Q: This site on serine O-acetyltransferase from Pseudomonadota mixes greasy helical surface with lysines and arginines. How can a minibinder cover the hydrophobic part while accommodating so much positive charge?

The target is: MRGIKKVVKFLLFPGFRVEIYIRLLCHNREKGNMRAASFFSQRLRLYGLHISPKAKISKSVKFRHPTALVIGEGVVIEDDVIVYQSVTLGGANIGDGKKGRYPVVGSGTVIFSGVAIIGDVKIGRNCVIGANSVVKSDVPDSSVAVGSPARVVKRLK

The starting binder is: NKDDMTFEILSVVVMALLGDSDEEMEEYIREQLSSKLSEEDLEDVIEYAYENQEVFDEVFDESENN

Computed backbone of the complex, before any changes:
Amino acid sequence: MRGIKKVVKFLLFPGFRVEIYIRLLCHNREKGNMRAASFFSQRLRLYGLHISPKAKISKSVKFRHPTALVIGEGVVIEDDVIVYQSVTLGGANIGDGKKGRYPVVGSGTVIFSGVAIIGDVKIGRNCVIGANSVVKSDVPDSSVAVGSPARVVKRLK
Amino acid sequence: NKDDMTFEILSVVVMALLGDSDEEMEEYIREQLSSKLSEEDLEDVIEYAYENQEVFDEVFDESENN
């Protein structure tokens, strides 16, 4: 009964498969199993998800409607971040992840759909990044940032 | 050592995680890989499968709770 539900969900529900592959990617990267992390990263490409096996994504990150994601090498996403669809997190130039110039997203932040965070950008804890924003500068903790280029428009405390 | 696993082994493990029981999972792995791996390596793959089964089952349980 439970096993039948597992089989049905895995085979018939792409959203479930995507969640499984993301969680296994993160688990294997954390354990140092980089061949396995790469395998799951490649599987995710079939679903339009380009998540580098070298990205450091906390197990507690939640992906809402995950499609058209780009999460580059060296990107760090901390605990309890929520990421919506069509989000791009990556370095400004080729090779930036290897040179330490990659986005870091602080815990509890919500990144709404269509957001691009590009380059050596630190997003604070408990922020809200509004849909379709382009973030090229640091965002302090507990802030709402919107626009292209994004600007802080509100503090949440 | 998990670094020596190939994509073929990983594909077998993913399918094995769909099994109804620990016995079914192990039997599937042995069926698919016993002709290709030593018994020692096969036991390592089974141990790896158990570790990843915990992750799989956690995601499954979360999905049932919505």
């Amino acid at each position: 009964m439970r096993g039948i539900k597992k089989v049905v969900k895995f085979l018939l529900f792409p959203g479930f498969r995507v969640e499984i592959y993301i969680r296994l990617l993160c688990h294997n990267r954390e354990k140092g199993n980089m061949r396995a992390a790469s395998f799951f990263s490649q599987r995710l490409r079939l679903y339009g998800l380009h998540i580098s096996p070298k990205a450091k994504i906390s197990k507690s990150v939640k992906f809402r409607h995950p499609t058209a994601l780009v999460i580059g090498e060296g990107v760090v996403i901390e605990d309890d971040v929520i990421v919506y669809q069509s989000v791009t997190l990556g370095g400004a130039n080729i090779g930036d992840g290897k040179k330490g110039r990659y986005p870091v997203v602080g815990s509890g932040t919500v990144i709404f759909s269509g957001v691009a965070i590009i380059g050596d950008v630190k997003i604070g804890r408990n922020c809200v990044i509004g849909a379709n924003s382009v973030v090229k500068s640091d965002v302090p903790d507990s802030s709402v940032a919107v626009g292209s280029p994004a600007r802080v428009v509100k503090r949440l405390k | 050592n998990k670094d020596d696993m190939t994509f073929e082994i990983l594909s077998v493990v993913v399918m094995a995680l769909l099994g109804d029981s620990d016995e079914e999972m192990e039997e599937y792995i042995r069926e698919q890989l016993s002709s290709k791996l030593s018994e020692e390596d096969l036991e390592d793959v089974i141990e790896y499968a158990y570790e990843n089964q915990e992750v799989f089952d956690e995601v499954f349980d979360e999905s049932e709770n919505n």

A: It starts with hydrophobic side chains on helices 1 and 3, plus acidic ones on helix 3. All structures and binding outcomes here are computed predictions, with no assay behind them. Each mutant is compared with the parent sequence, the best binder so far.

Q: What does L to M at position 18 do? That helix 1 leucine rests against target V7 and F10.

A: It is predicted to strengthen binding and enters the parent sequence. Methionine keeps those contacts and also reaches target K6, probably because its longer, flexible chain can lie along the lysine's hydrocarbon stem.

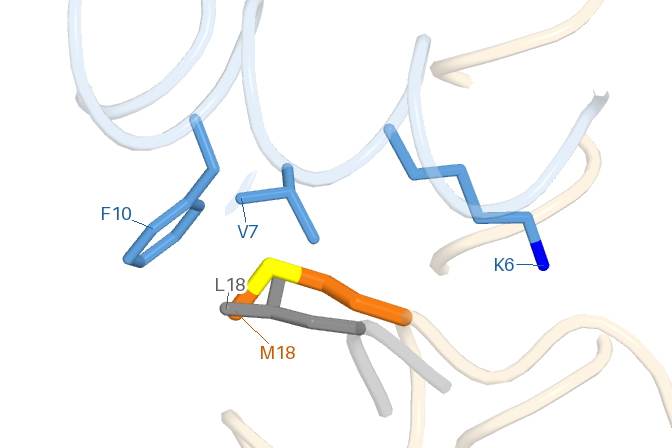
L to M at position 18, with the old side chain gray, the new one orange, and target K6, V7 and F10 blue. Each close-up shows one of several predicted models, with close polar atoms joined by dashes; the discussion ignores those that don't recur across predictions.

Q: What about L to Y at position 17, V to M at position 55 and F to Q at position 60? The leucine's backbone hydrogen-bonds to target K6, the valine meets target R23, L24 and H27, and the phenylalanine lies among target R2, K5, K6, K9 and F16.

A: A large predicted loss, so the parent sequence stays. The binder sits differently: Y17 has no stable partner, M55 meets target F13, and Q60 hydrogen-bonds to target R43. Losing the ring at position 60 may unseat helix 3, but no substitution is isolated.

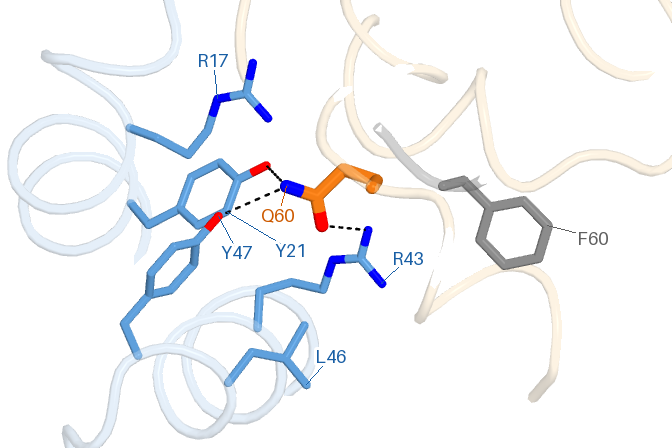
F to Q at position 60, with the old binder overlaid on the new pose near target R17, Y21 and R43.

Q: And S to T at position 11 with E to D at position 51? The serine hydrogen-bonds to target R43, while the glutamate grazes target H27.

A: This mutant is predicted to bind better, and both substitutions carry forward. T11 gives up the hydrogen bond and only brushes target F39, while D51 makes a backbone hydrogen bond with target H27. Helix 3 may settle more closely, though either change could be responsible.

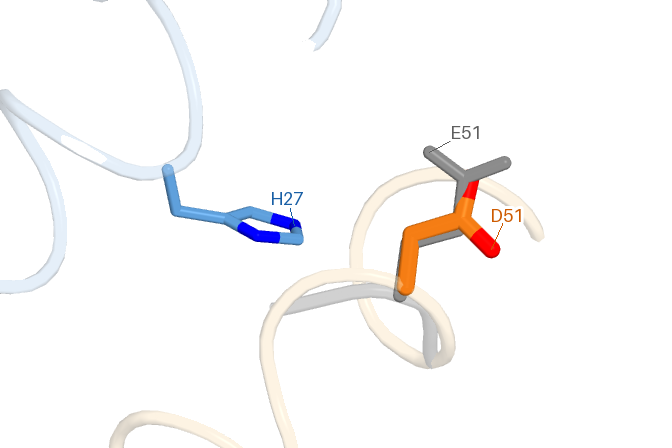
E to D at position 51, beside target H27.

Q: Take L to F at position 17, D to N at position 51 and F to L at position 60. The first two make backbone hydrogen bonds with target K6 and H27 respectively, and the phenylalanine covers target F16 and its basic neighbors.

A: Together they are predicted to weaken binding greatly and are dropped. The binder cannot be placed reliably, so its contacts are unknown. Leucine may be too small to replace the ring, but the bulkier position 17 is also a suspect.

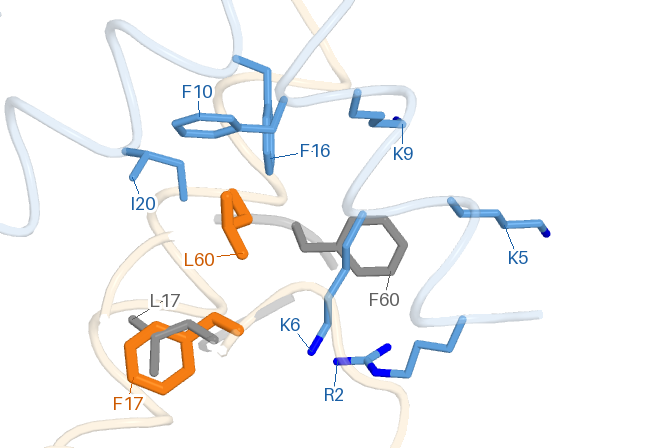
F to L at position 60 and L to F at position 17, overlaid on the earlier pose near target K6, K9, F10 and F16.

Q: Suppose D to N at position 51, beside target H27, comes with G to S at position 19, a loop residue skimming target G3 and K6?

A: Predicted binding is about the same, and neither is kept. S19 remains peripheral, while N51 retains the backbone bond and adds further hydrogen bonding to target H27. This suggests that positions 17 and 60 account for the previous loss.

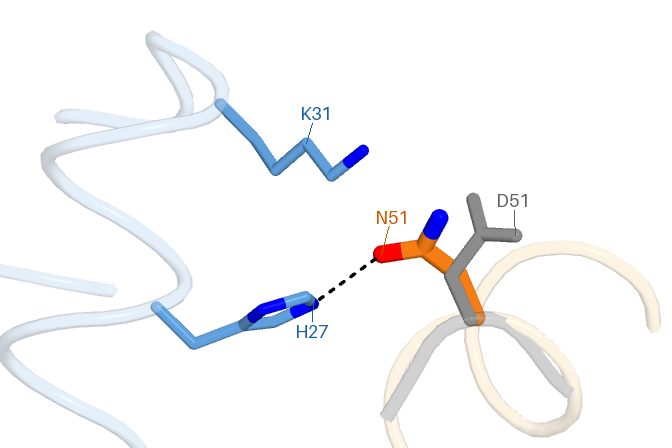
D to N at position 51, with target H27 and K31.

Q: How about D to Q at position 57 and F to W at position 60? The aspartate forms salt bridges with target R2 and K6, both of which the phenylalanine also touches.

A: The pair is predicted to be harmless, but is not adopted. Q57 hardly reaches target K6, and W60 covers target K5, K6, K9 and F16. Binder Y28 picks up target R2, while binder L17 and D20 lose their hydrogen bonds. Another large aromatic ring seems acceptable here.

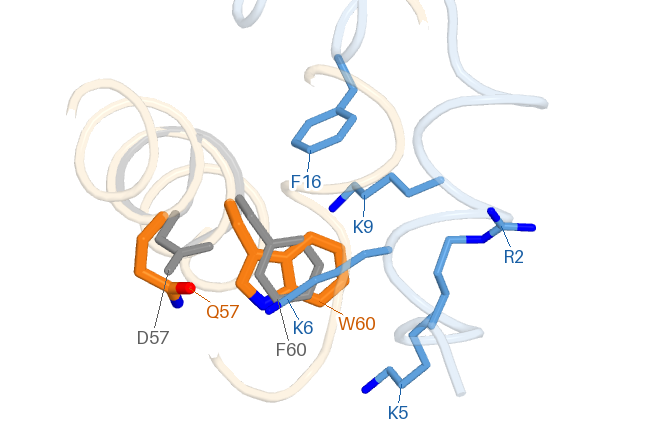
F to W at position 60 and D to Q at position 57, among target R2, K5, K6, K9 and F16.

Q: What follows from T to I at position 11 and E to N at position 62? The threonine brushes target F39, and the glutamate pairs with target R23 but lies near target E19.

A: Little predicted change, so the parent sequence stands. I11 rests on target F39, and N62 loses steady contact. Better packing and relief of charge repulsion may offset the lost salt bridge.

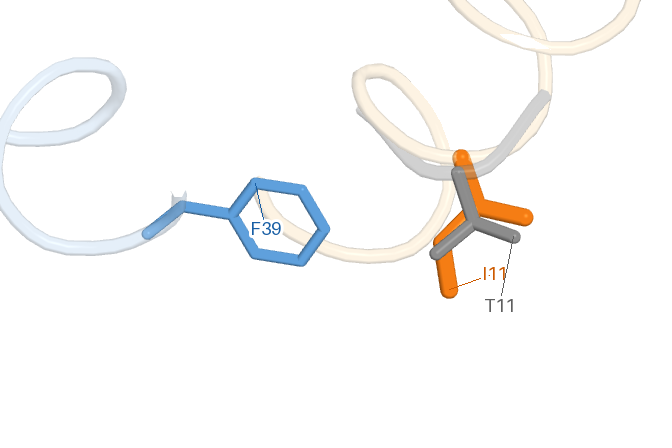
T to I at position 11, next to target F39.

Q: Consider L to V at position 17, F to L at position 56 and D to Y at position 57. All three originals contact target K6; the phenylalanine also meets target F16 and I20, and the aspartate target R2.

A: The mutant is predicted to bind far worse and is discarded. No dependable arrangement emerges. A smaller side chain at position 56 could leave a cavity, and valine is less suited to a helix than leucine, but the causes cannot be separated.

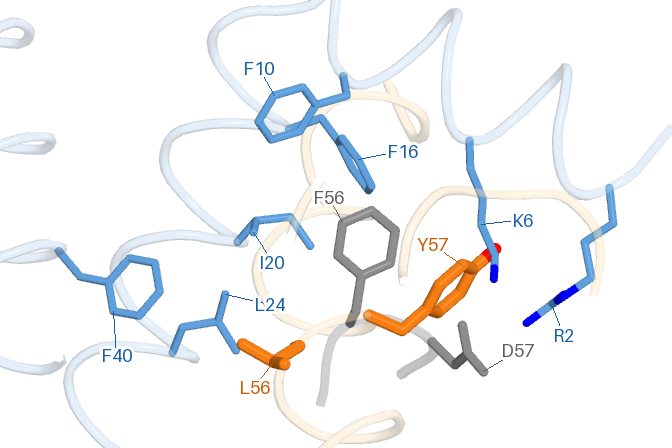
F to L at position 56 and D to Y at position 57, superimposed on the earlier pose near target R2, K6, F16 and I20.

Q: And D to Y at position 20, S to Y at position 63 and E to Q at position 64? The aspartate hydrogen-bonds to the backbone of target R2 and G3. The serine bonds to target K9 and touches F16, and the glutamate pairs with target K5 and K9.

A: These are predicted to be very harmful, and none is retained. There is no trustworthy model of the complex. Removing acids beside a basic surface while adding bulky rings plausibly spoils both attraction and fit.

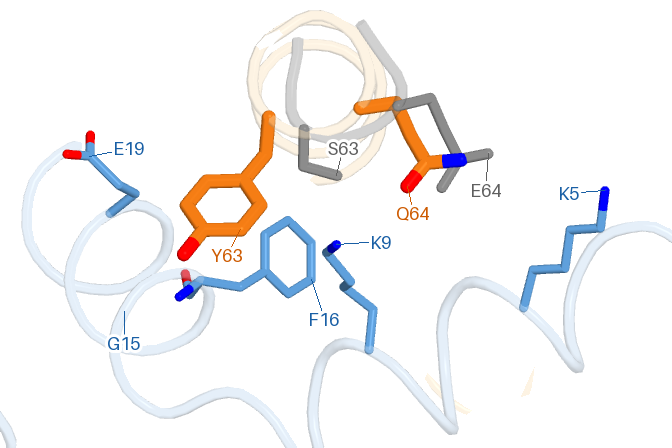
S to Y at position 63 and E to Q at position 64, with target K5, K9 and F16.

Q: What does D to N at position 57 do alone, given the aspartate's salt bridges to target R2 and K6?

A: It is predicted to be neutral, and aspartate stays. N57 hydrogen-bonds to target K6, which apparently serves about as well as the charge.

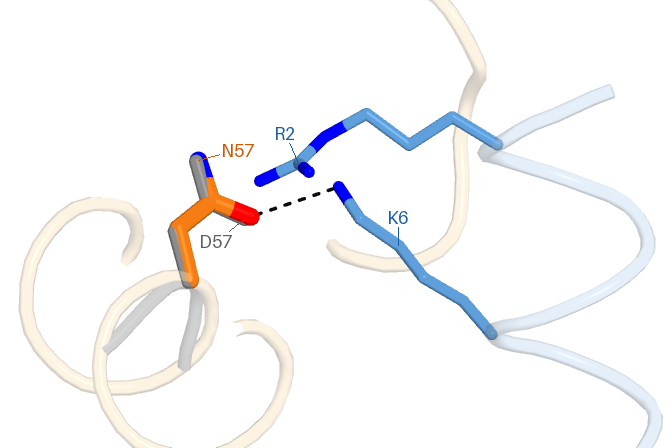
D to N at position 57, beside target R2 and K6.

Q: What about V to R at position 14, where valine nestles against target F10 and F40?

A: It is predicted to weaken binding sharply, so valine remains. R14 instead lies against target Y21 and F39, hydrogen-bonding to the tyrosine but approaching the like charge of target R43. Binder M18, D20 and Y48 also lose contacts. A long, charged chain probably cannot fit the hydrophobic recess that valine fills.

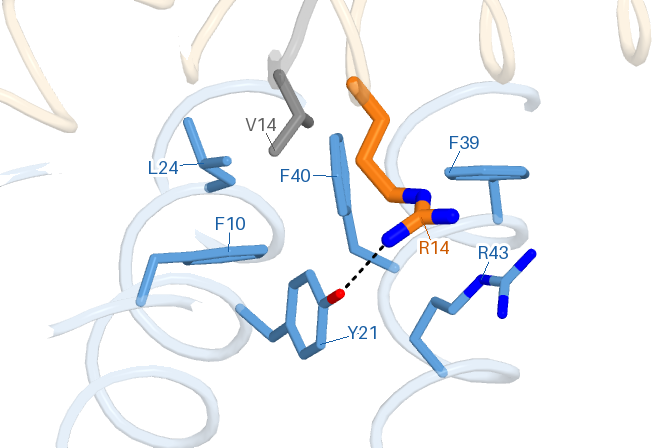
V to R at position 14, among target F10, Y21, F39, F40 and R43.

Q: How do G to A at position 19, E to A at position 27 and E to D at position 58 fare? The glycine skims target G3 and K6, position 27 on helix 2 has no regular partner, and position 58 forms a salt bridge with target R23.

A: They give a predicted gain, and all join the parent sequence. A19 and A27 add no contacts, D58 only grazes target R23, and binder E64 now leans on target K9. The contacts hardly explain the gain; the alanines may steady the binder's fold.

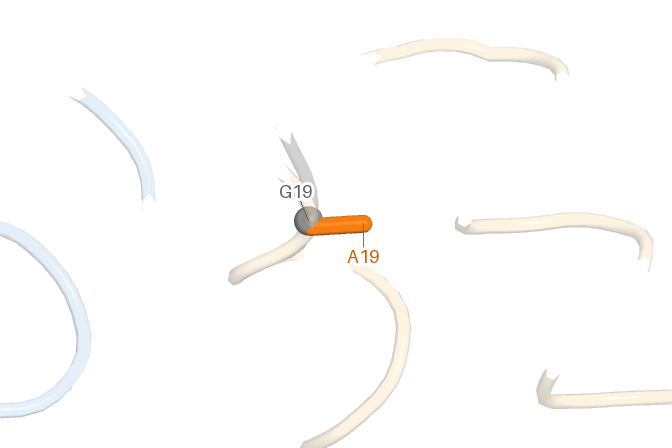
G to A at position 19, with no target residue near enough to draw.

Q: And F to Y at position 56? That ring sits among target K6, F10, F16 and I20.

A: Tyrosine is predicted to be harmful and is not kept. It hydrogen-bonds to the backbone of target K6 but leaves F10. Binder A19 gains a backbone bond, while binder M18, D20 and E64 lose contacts. Accommodating the hydroxyl probably shifts the surrounding packing.

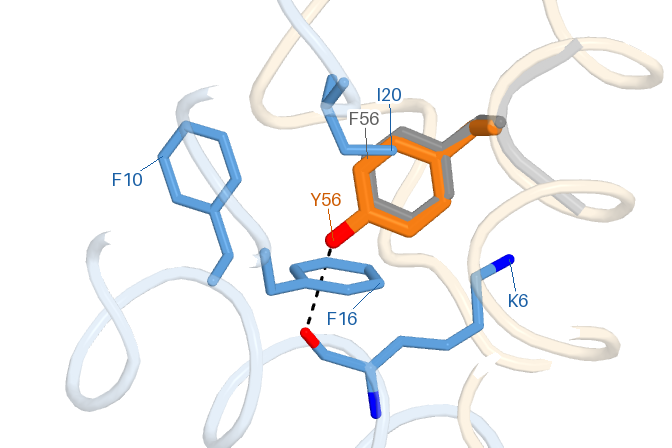
F to Y at position 56, with target K6, F10, F16 and I20.

Q: What of D to E at position 22 and Y to F at position 48? The aspartate has no lasting target contact, while the tyrosine touches and hydrogen-bonds to target N28.

A: A predicted loss, leaving the parent sequence unchanged. E22 remains unengaged, and F48 touches target N28 and A36 without the hydrogen bond. Binder F7 and E64 also shed contacts. The missing hydroxyl might contribute, but this pair cannot establish that.

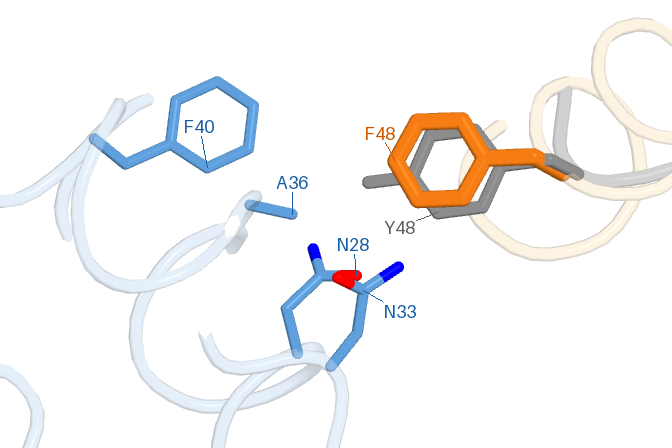
Y to F at position 48, near target N28, N33, A36 and F40.

Q: Suppose M to Q at position 18 accompanies F to Y at position 56? Both originals touch target K6 and F10.

A: That mutant is predicted to bind worse and is set aside. Q18 keeps target V7 and F10 but loses K6, while Y56 retains the phenylalanine's partners. Since tyrosine alone gives a predicted loss, glutamine need not be the cause.

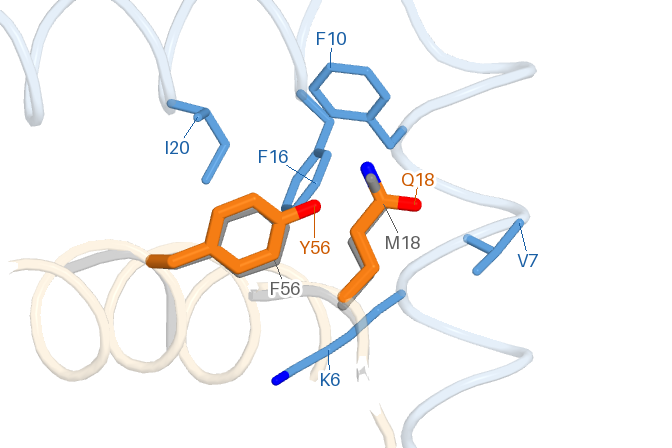
F to Y at position 56 and M to Q at position 18, with target K6, V7, F10, F16 and I20.

Q: In the current parent sequence, what does D to N at position 57 do? The aspartate still pairs with target R2 and K6.

A: Predicted binding again holds level, and aspartate is retained. N57 hydrogen-bonds to target K6 as before, suggesting that this particular charge is dispensable.

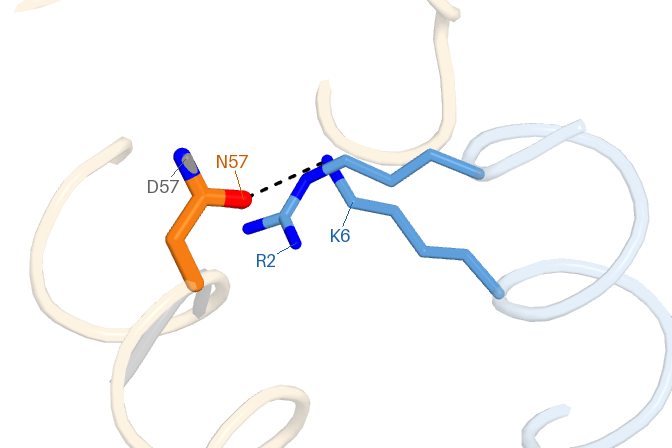
D to N at position 57, with target R2 and K6.

Q: How about F to A at position 7 with Y to F at position 48? The phenylalanine lies on target F39 and Q42, and the tyrosine bonds to target N28.

A: They are predicted to be harmless, though neither carries forward. A7 still touches target F39, and F48 meets target N28 and A36. The hydroxyl thus seems inessential, and the earlier loss may reflect position 22 or that particular combination.

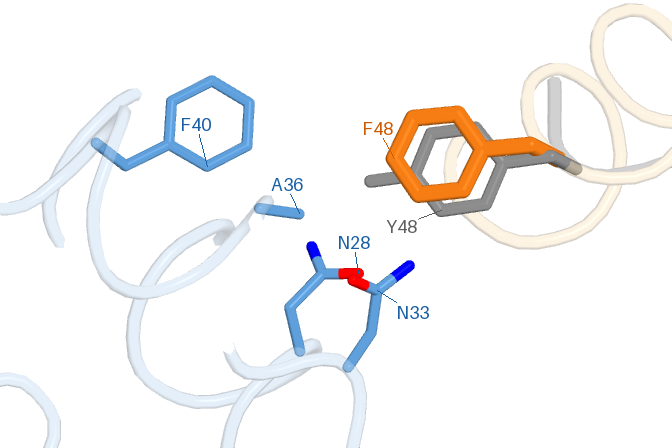
Y to F at position 48, beside target N28, N33, A36 and F40.

Q: And D to N at position 3, where aspartate forms a salt bridge with target R35?

A: There is no appreciable predicted change, so the parent sequence stays. N3 scarcely reaches target R35. A salt bridge at the rim probably adds little because water competes for both charges.

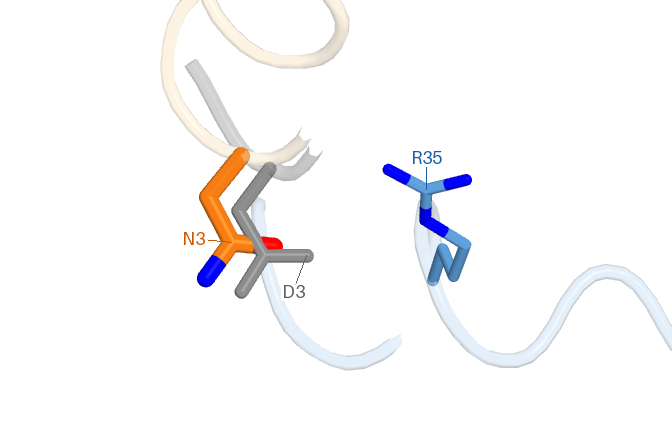
D to N at position 3, next to target R35.

Q: What happens with D to A at position 20, Q to M at position 53 and V to I at position 59? The aspartate holds the backbone of target R2 and G3, the glutamine has no steady partner, and the valine sits among target F16, E19, I20 and R23.

A: They are predicted to weaken binding and are dropped. A20 loses the hydrogen bonds, M53 grazes target K6, and I59 keeps the valine's neighbors. Other contacts shift, with binder E62 losing its salt bridge. The loosened loop is a plausible cause, as is crowding by isoleucine.

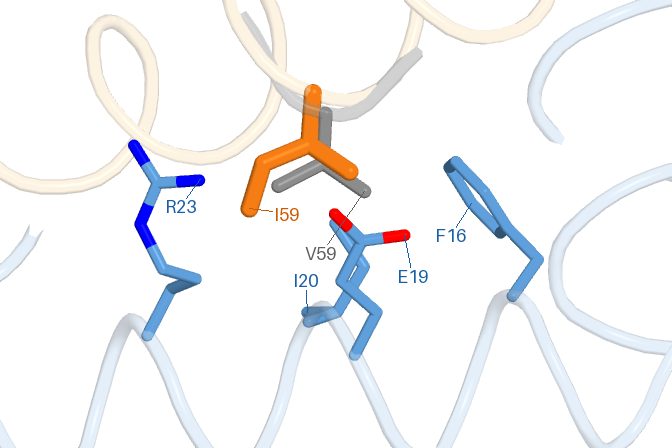
V to I at position 59, among target F16, E19, I20 and R23.

Q: Which design comes out best overall?

A: The one carrying T11, M18, A19, A27, D51 and D58. It is predicted to bind far better than the start, with a confidently modelled interface.

Its sequence is: NKDDMTFEILTVVVMALMADSDEEMEAYIREQLSSKLSEEDLEDVIEYAYDNQEVFDDVFDESENN

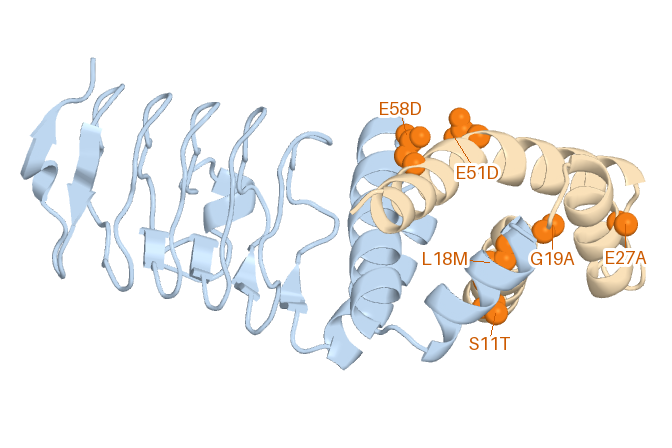
The whole final complex, with the target pale blue, the binder pale orange, and side chains that differ from the start as orange spheres.

Q: So what does this target want from a binder?

A: The predictions favor a closely fitted hydrophobic center: compact valine at binder position 14 against target F10 and F40, flexible methionine at 18 reaching target K6, and phenylalanine at 56 against target F10, F16 and I20. Binder V55 and V59 extend that surface. Position 60 appears to suit a large aromatic ring, though that evidence comes from combined substitutions.

Around this center, the favored design offers polar partners: binder D20 for the backbone of target R2 and G3, D51 for target H27, and S63 and E64 for target K9. The charges at binder positions 3 and 57 look optional. The predictions argue against arginine at 14 and tyrosine at 56, and suggest caution at 17 and 20, where every combination that changes either gives a predicted loss.